User: The target is a bacterial ester cyclase.

Target sequence: MKHFLPLLLALMFCSPIHAEKMKTYKKDVTIWYEAFNKNDSTLLDKILSENWVDIPPAPGQPSGPAGAKQILVELTKTFPDLKVTIQDVLQEGNKVVVRSEISGTQKASFMGFPSKSRKLVIQAIDIHEFKDGKIIRTWHTEDWMTGFHQLDVFAK

Starting minibinder: DPELDRAVDAIASAVYMKKFGVDLEDVDTGSDDFEDFSRMARELLKAGFTQEEALARVMYFMQ

A model of the two together, with the target as the first chain:
């Protein structure tokens, strides 16, 4: 009996559905971090879906790219030297996990806390979900408890 | 200021319960986490945020 069947099964695994599932977004995801590092909100329009959702949303953050632009404006106003350094990028399916370091020097009021010109260096993790080449959802966490101690915002 | 202290404690307890998945009776008011939530809540309320606004901010940044 000829072994023709294994070759045909291999070709069936290269369907368009498998091709979409195997697409890498690791390069695409860097556009998000470039937007913050360059203070360039137009890059957020390029990478984010119109229906993009931030999880959790900041208080009063609108949905879509406008919500990400609001965060960009607020962070770069507070930390004019803001830098987000990518440290790991992992992909599973249509989700890309990025571990990064956020750094900057506080130069404006942040959440009602006056600037003491202190430096911030904290870890962050984002999970970006891609659909049709755009990010539709981002789960995020940042070590703000450490960050607020670094900024000396707590009176003791 | 007893009113401020009560608002602070209410905010810190709510954030602690959400973060650690515990009921009010299990909130450890002596923990470093509870103290951090309380200090942040106090500064926000003193800055003129309402209790609802201060809760939302502590919940967002500290959970």
């Amino acid at each position: 009996m000829k072994h023709f069947l294994p070759l045909l099964l291999a070709l069936m695994f290269c369907s368009p559905i498998h091709a979409e599932k195997m697409k890498t977004y690791k390069k695409d995801v860097t556009i998000w971090y470039e937007a913050f590092n360059k203070n360039d909100s137009t890059l957020l329009d390029k990478i984010l879906s119109e229906n993009w959702v931030d999880i959790p949303p900041a208080p009063g953050q609108p949905s879509g790219p406008a919500g990400a632009k609001q965060i960009l404006v607020e962070l770069t106003k507070t930390f004019p030297d803001l830098k987000v350094t990518i440290q790991d990028v992992l992909q599973e399916g249509n989700k890309v996990v990025v571990r990064s370091e956020i750094s900057g020097t506080q130069k404006a009021s942040f959440m009602g806390f006056p600037s003491k010109s202190r430096k911030l260096v904290i870890q962050a993790i984002d999970i970006h979900e891609f659909k049709d080449g755009k990010i539709i959802r981002t789960w995020h966490t940042e070590d703000w408890m450490t960050g607020f101690h670094q900024l000396d915002v707590f009176a003791k | 200021d007893p009113e401020l202290d009560r608002a602070v404690d209410a905010i810190a307890s709510a954030v602690y319960m959400k973060k650690f998945g515990v009921d009010l009776e299990d909130v450890d008011t002596g923990s470093d986490d509870f103290e951090d939530f309380s200090r942040m809540a106090r500064e926000l309320l003193k800055a003129g945020f309402t209790q609802e606004e201060a809760l939302a901010r502590v919940m967002y940044f500290m959970q």

All structures and binding outcomes here are computed, not measured.

The first step makes E35→R and L44→R in the binder's helix 2. E35 forms a salt bridge with target K156, and L44 rests against target M111 and F113. What happens?

Reply: Computed binding goes down sharply, and no reliable bound arrangement emerges. R35 may repel target K156, and R44 may force a charge onto a greasy patch, but the two effects cannot be separated. The starting design remains the current lead.

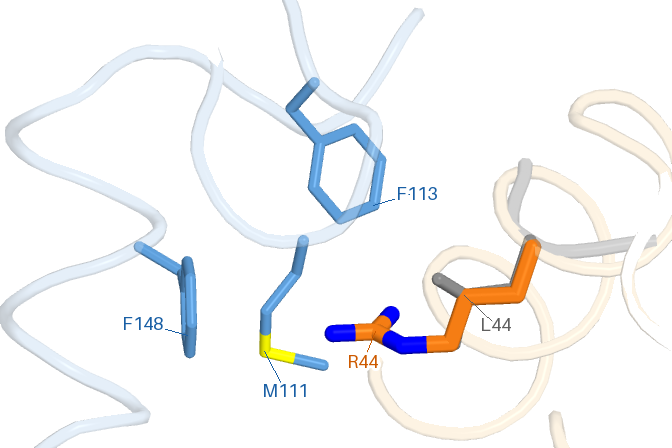
L44→R is overlaid on the starting pose near target M111, F113 and F148, with the old side chain gray, the new one orange and target residues blue. In every panel, a dashed line is a polar contact in that particular model; some don't hold up in repeat predictions, and the text doesn't count them.

User: What about D33→L in helix 2 with A56→G in helix 3? D33 only grazes target M145, as A56 does target P59.

Reply: Computed binding holds level, so neither edit is kept. L33 settles against M145, while G56 stays at the fringe of P59. The added nonpolar contact may be too peripheral to matter.

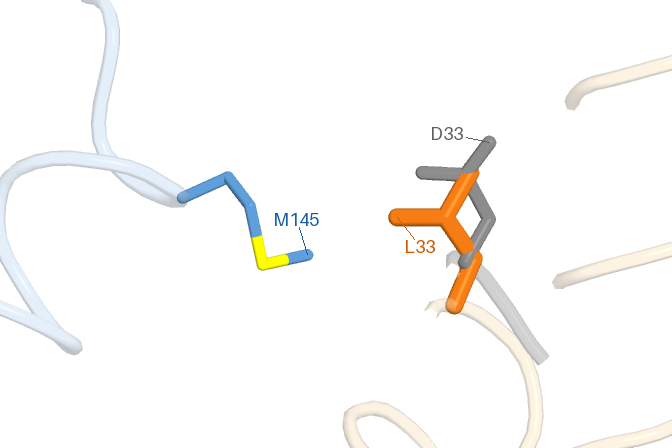
D33→L is shown beside target M145.

User: Suppose binder L44, lying against target M111 and F113, changes alone, as L44→I?

Reply: There is little change in computed binding, and the current lead stands. I44 keeps F113 but loses M111, and binder D36 picks up target M145. A similarly sized hydrophobic residue seems an adequate substitute.

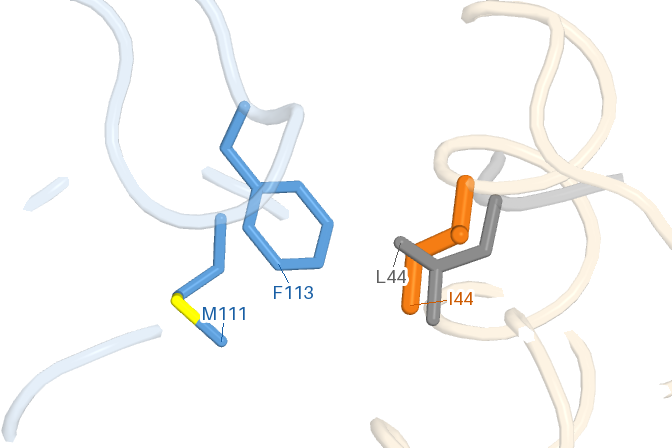
L44→I appears with target M111 and F113.

User: The next step pairs F37→Y in helix 2 with R57→Q in helix 3. F37 contacts target M145, and R57 lies along target M111. How does it fare?

Reply: Computed binding goes down a long way, and the pair is dropped. The binder's placement is too uncertain to read contacts from. Tyrosine may bury a hydroxyl without a partner, or glutamine may lack arginine's reach along the methionine; either edit could be responsible.

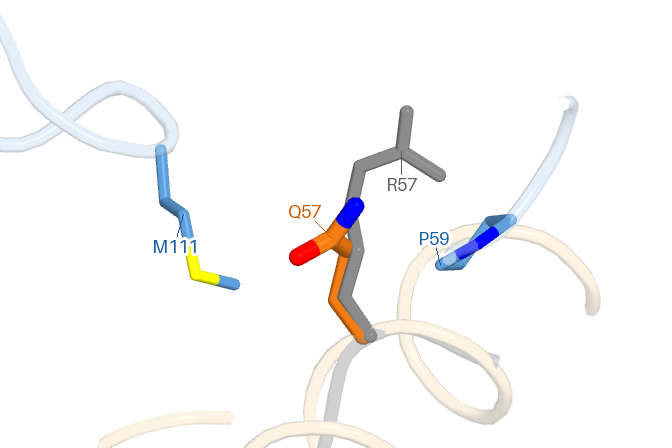
R57→Q is superimposed on the current lead's pose near target P59 and M111.

User: Binder M40, in helix 2, nestles among target F113, F148 and F154. What does M40→Y do?

Reply: It sends computed binding down, so methionine stays. No dependable complex is predicted, but a rigid ring with a polar tip plausibly fits this aromatic cluster less well than a flexible, nonpolar chain.

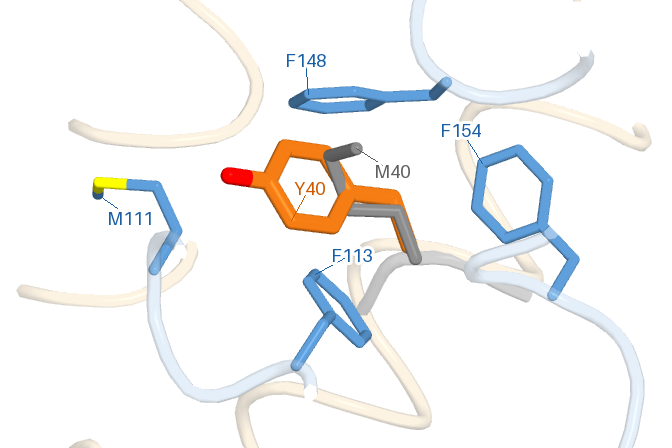
M40→Y is drawn among target M111, F113, F148 and F154.

User: And D36→V in helix 2? The aspartate hydrogen-bonds to target H149 and sits against both it and target F154.

Reply: Computed binding is about the same, and the edit is set aside. V36 gives up H149 and contacts target M145 and F154. Nonpolar contact may compensate for the lost hydrogen bond.

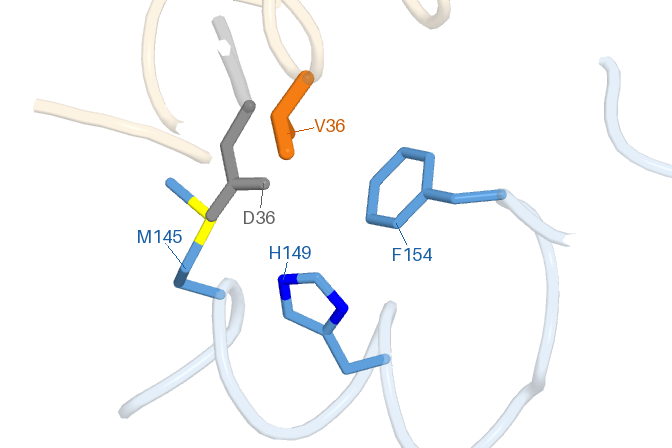
D36→V is shown with target M145, H149 and F154.

User: In helix 3, Y60 covers target P56, P57, A58, P59 and H140, while F61 meets target F110, M111, W144 and F148. What follows from Y60→F with F61→I?

Reply: Computed binding hardly moves, leaving the current lead in place. F60 retains the tyrosine's contacts and adds M111, suggesting that the hydroxyl is dispensable. The smaller I61 keeps only M111 and F148. Binder D36 and M40 gain target M145, and binder Q63 gains target P56, so gains and losses may cancel.

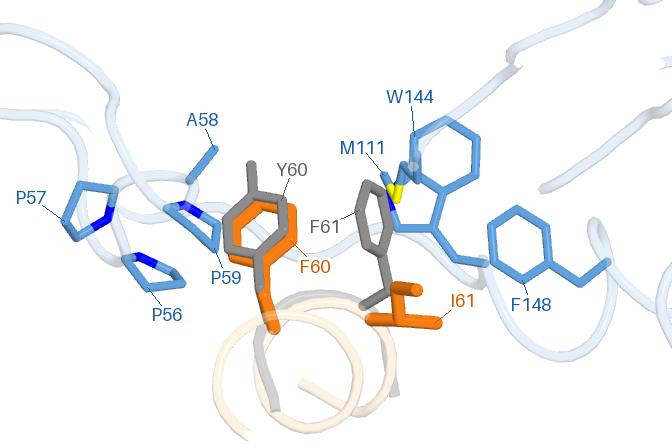
Y60→F and F61→I appear with target P56 through P59, M111, W144 and F148.

User: How about R57→I with F61→V? Both original residues touch target M111, and F61 also reaches target F110, W144 and F148.

Reply: Down goes computed binding, by a wide margin, and neither edit carries forward. There is no trustworthy pose to inspect. Valine may be too small for the aromatic patch, or losing R57 may be costly. Both steps that replace R57 fare badly, though neither isolates it.

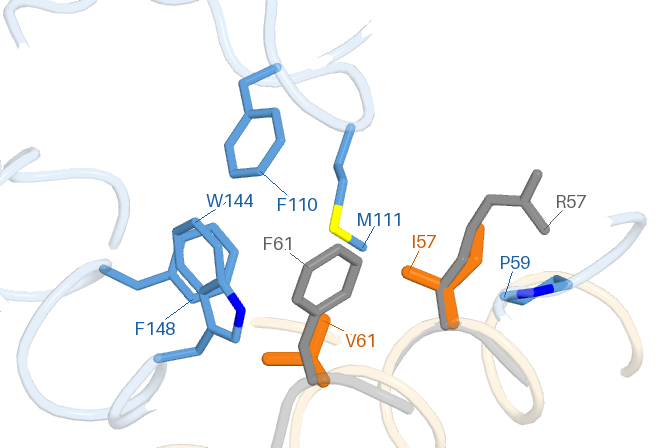
F61→V and R57→I are overlaid on the current lead's pose beside target P59, F110, M111, W144 and F148.

User: Back at binder D36, with its hydrogen bond to target H149 and contact with target F154, what does D36→F bring?

Reply: It leaves computed binding essentially unchanged and is not adopted. The ring spreads over target M145, F148, H149 and F154, and binder Q63 reaches target P56. As with valine, the nonpolar contact may merely offset the missing hydrogen bond.

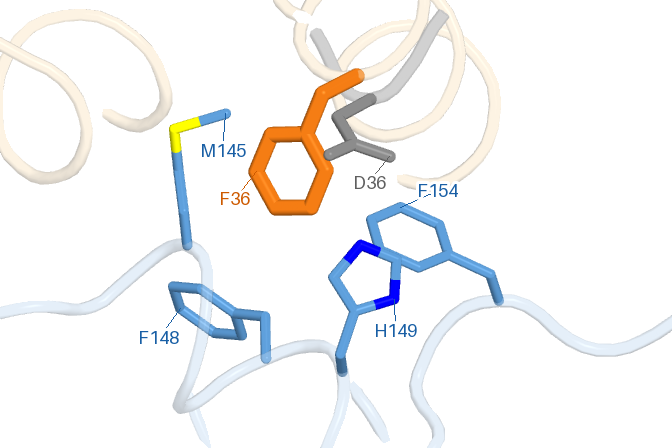
D36→F is drawn with target M145, F148, H149 and F154.

User: Binder R39, in helix 2, leans on target F154 near the like charge of target K156, and binder A56 skims target P59. What about R39→E with A56→E?

Reply: Computed binding stays roughly where it is, as does the current lead. E39 still meets F154, and E56 remains marginal at P59. Removing the repulsion might be expected to help, and the contacts do not explain why the pair brings no gain.

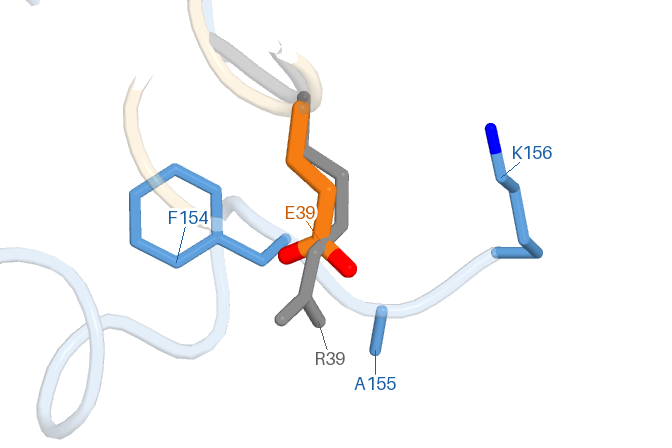
R39→E is shown near target F154, A155 and K156.

User: Another step combines R39→M and M40→I. R39 borders target F154 and K156, and M40 touches target F113, F148 and F154. What is the result?

Reply: No real shift appears in computed binding, so both edits are left behind. M39 keeps F154, and I40 trades F113 for target M145. Binder D36 gains M145 too, but loses its hydrogen bond to target H149. Position 40 appears to accept an aliphatic replacement more readily than tyrosine.

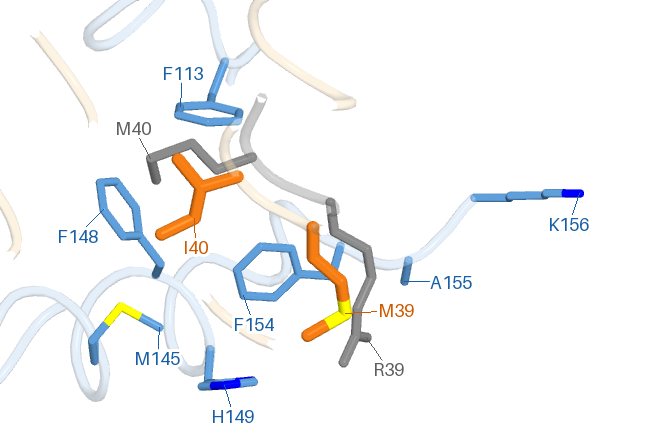
M40→I and R39→M appear among target F113, M145, F148, H149, F154 and K156.

User: What if L44→P replaces the helix 2 leucine that contacts target M111 and F113?

Reply: Computed binding is steady, and the current lead keeps its leucine. P44 holds M111 and loses F113, while binder R57 gains target P59. Proline usually strains a helix, and these contacts do not account for its being tolerated.

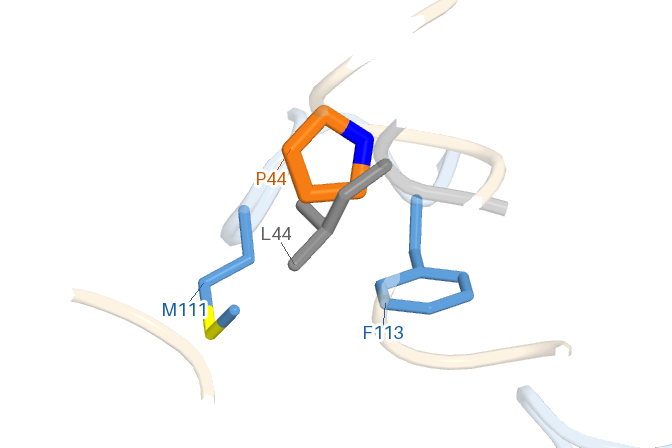
L44→P is drawn beside target M111 and F113.

User: Binder Y60 lies across the target's P56 to P59 loop and H140. How does Y60→A turn out?

Reply: Computed binding goes down steeply, with no well-defined complex, so tyrosine is retained. Aromatic rings stack well on prolines, and a methyl group cannot span that surface. Since phenylalanine is tolerated in an earlier pair, the ring is probably what counts.

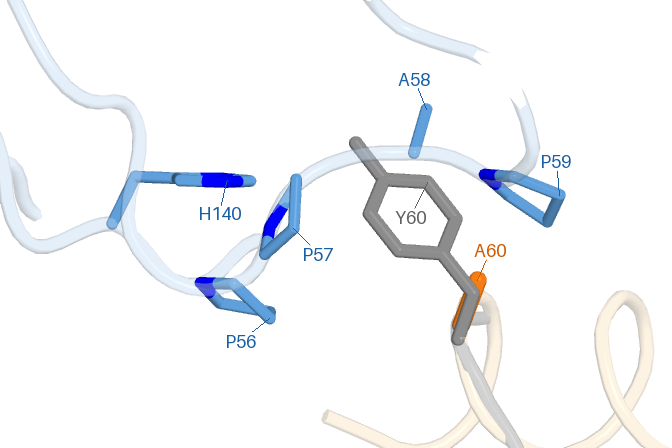
Y60→A is superimposed on the current lead's pose by target P56 through P59 and H140.

User: Now take R39→I with F61→I. R39 sits on target F154 close to K156, and F61 engages target F110, M111, W144 and F148. What happens?

Reply: Computed binding goes up greatly, and this variant becomes the current lead. I39 keeps F154 without the charge conflict. I61 retains M111 and F148, loses F110 and W144, and adds target F113. Binder M40 gains target M145 as binder M62 slips away from it, and binder Y60 gains target M111.

Compact, branched side chains may let the two helices seat better on this hydrophobic surface. Neither edit earns the credit alone: F61→I is neutral alongside Y60→F, as are the other pairs that remove R39's positive charge.

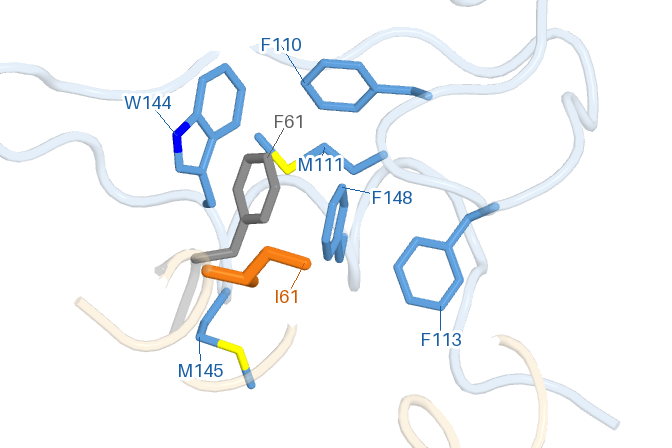
F61→I is shown with target F110, M111, F113, W144, M145 and F148.

User: On that background, what does A47→R do? This helix 2 alanine has no consistent contact with the target.

Reply: It makes no appreciable difference to computed binding and is not kept. R47 reaches target P114, but a flexible side chain touching the rim probably contributes little.

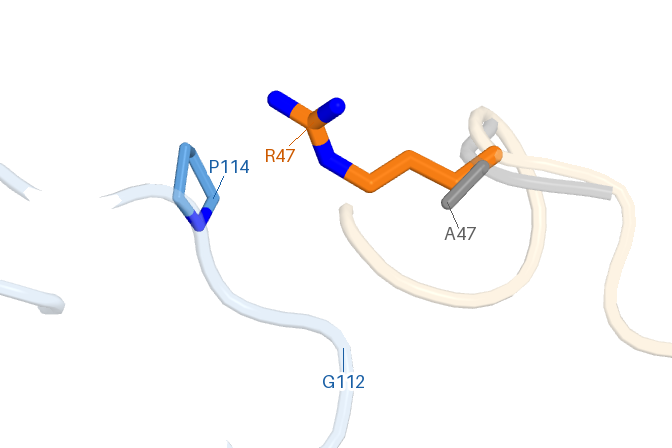
A47→R appears near target G112 and P114.

User: And M62→A in helix 3? In the current lead, M62 only brushes target M145.

Reply: With this edit computed binding goes up, and it joins the current lead. A62 is still only lightly in touch with M145, but binder D36 now contacts that residue and binder I61 reaches target W144. Trimming a long, little-used side chain may let its neighbours settle closer.

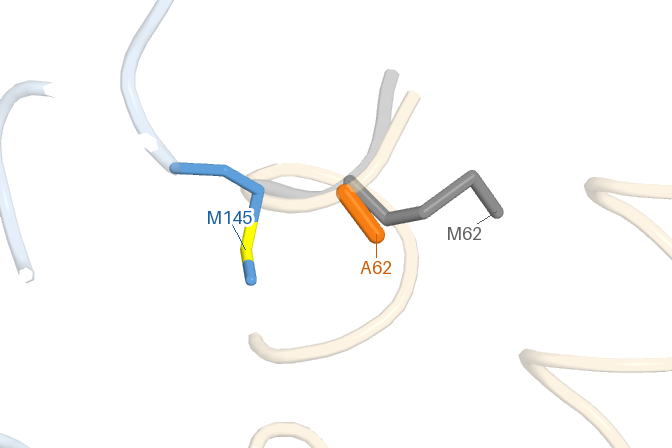
M62→A is drawn beside target M145.

User: Which design is best overall, and what does this target want from a binder?

Reply: The best carries R39→I, F61→I and M62→A, with computed binding far above the start and a confidently predicted interface.

Its sequence is: DPELDRAVDAIASAVYMKKFGVDLEDVDTGSDDFEDFSIMARELLKAGFTQEEALARVMYIAQ

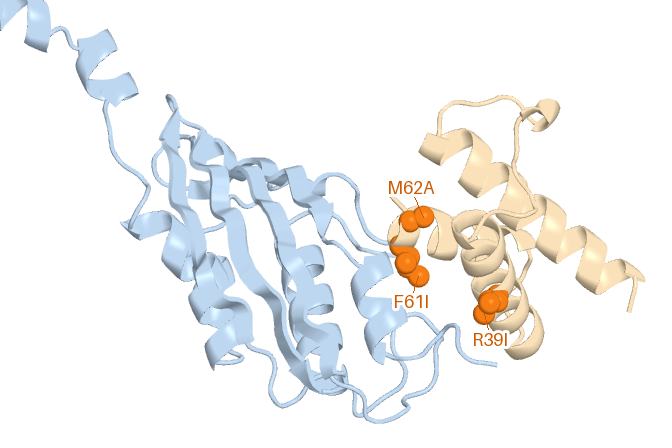
The whole final complex shows the target in pale blue and the binder in pale orange, with side chains that differ from the start as orange spheres.

The predictions favor a largely hydrophobic face across helices 2 and 3. Binder position 60 calls for an aromatic ring over the target's P56 to P59 loop. Position 40 suits methionine, or perhaps isoleucine, among the target's phenylalanines. Isoleucines at 39 and 61 do well together, the former against target F154 and the latter against target M111, W144 and F148, and alongside them a small residue is favored at 62.

Binder F37, on target M145, and R57, which now also hydrogen-bonds to the backbone of target M111, are prudent to keep, though the evidence comes from paired edits. Position 44 tolerates the nonpolar replacements tried, and 36 accepts either a hydrogen-bonding aspartate or a hydrophobic residue.

The predictions disfavor alanine at 60 and tyrosine at 40. Less certainly, they warn against valine at 61 and arginine at 35 or 44. Extra contact at the edges, from binder positions 33 or 47, brings no evident gain in computed binding.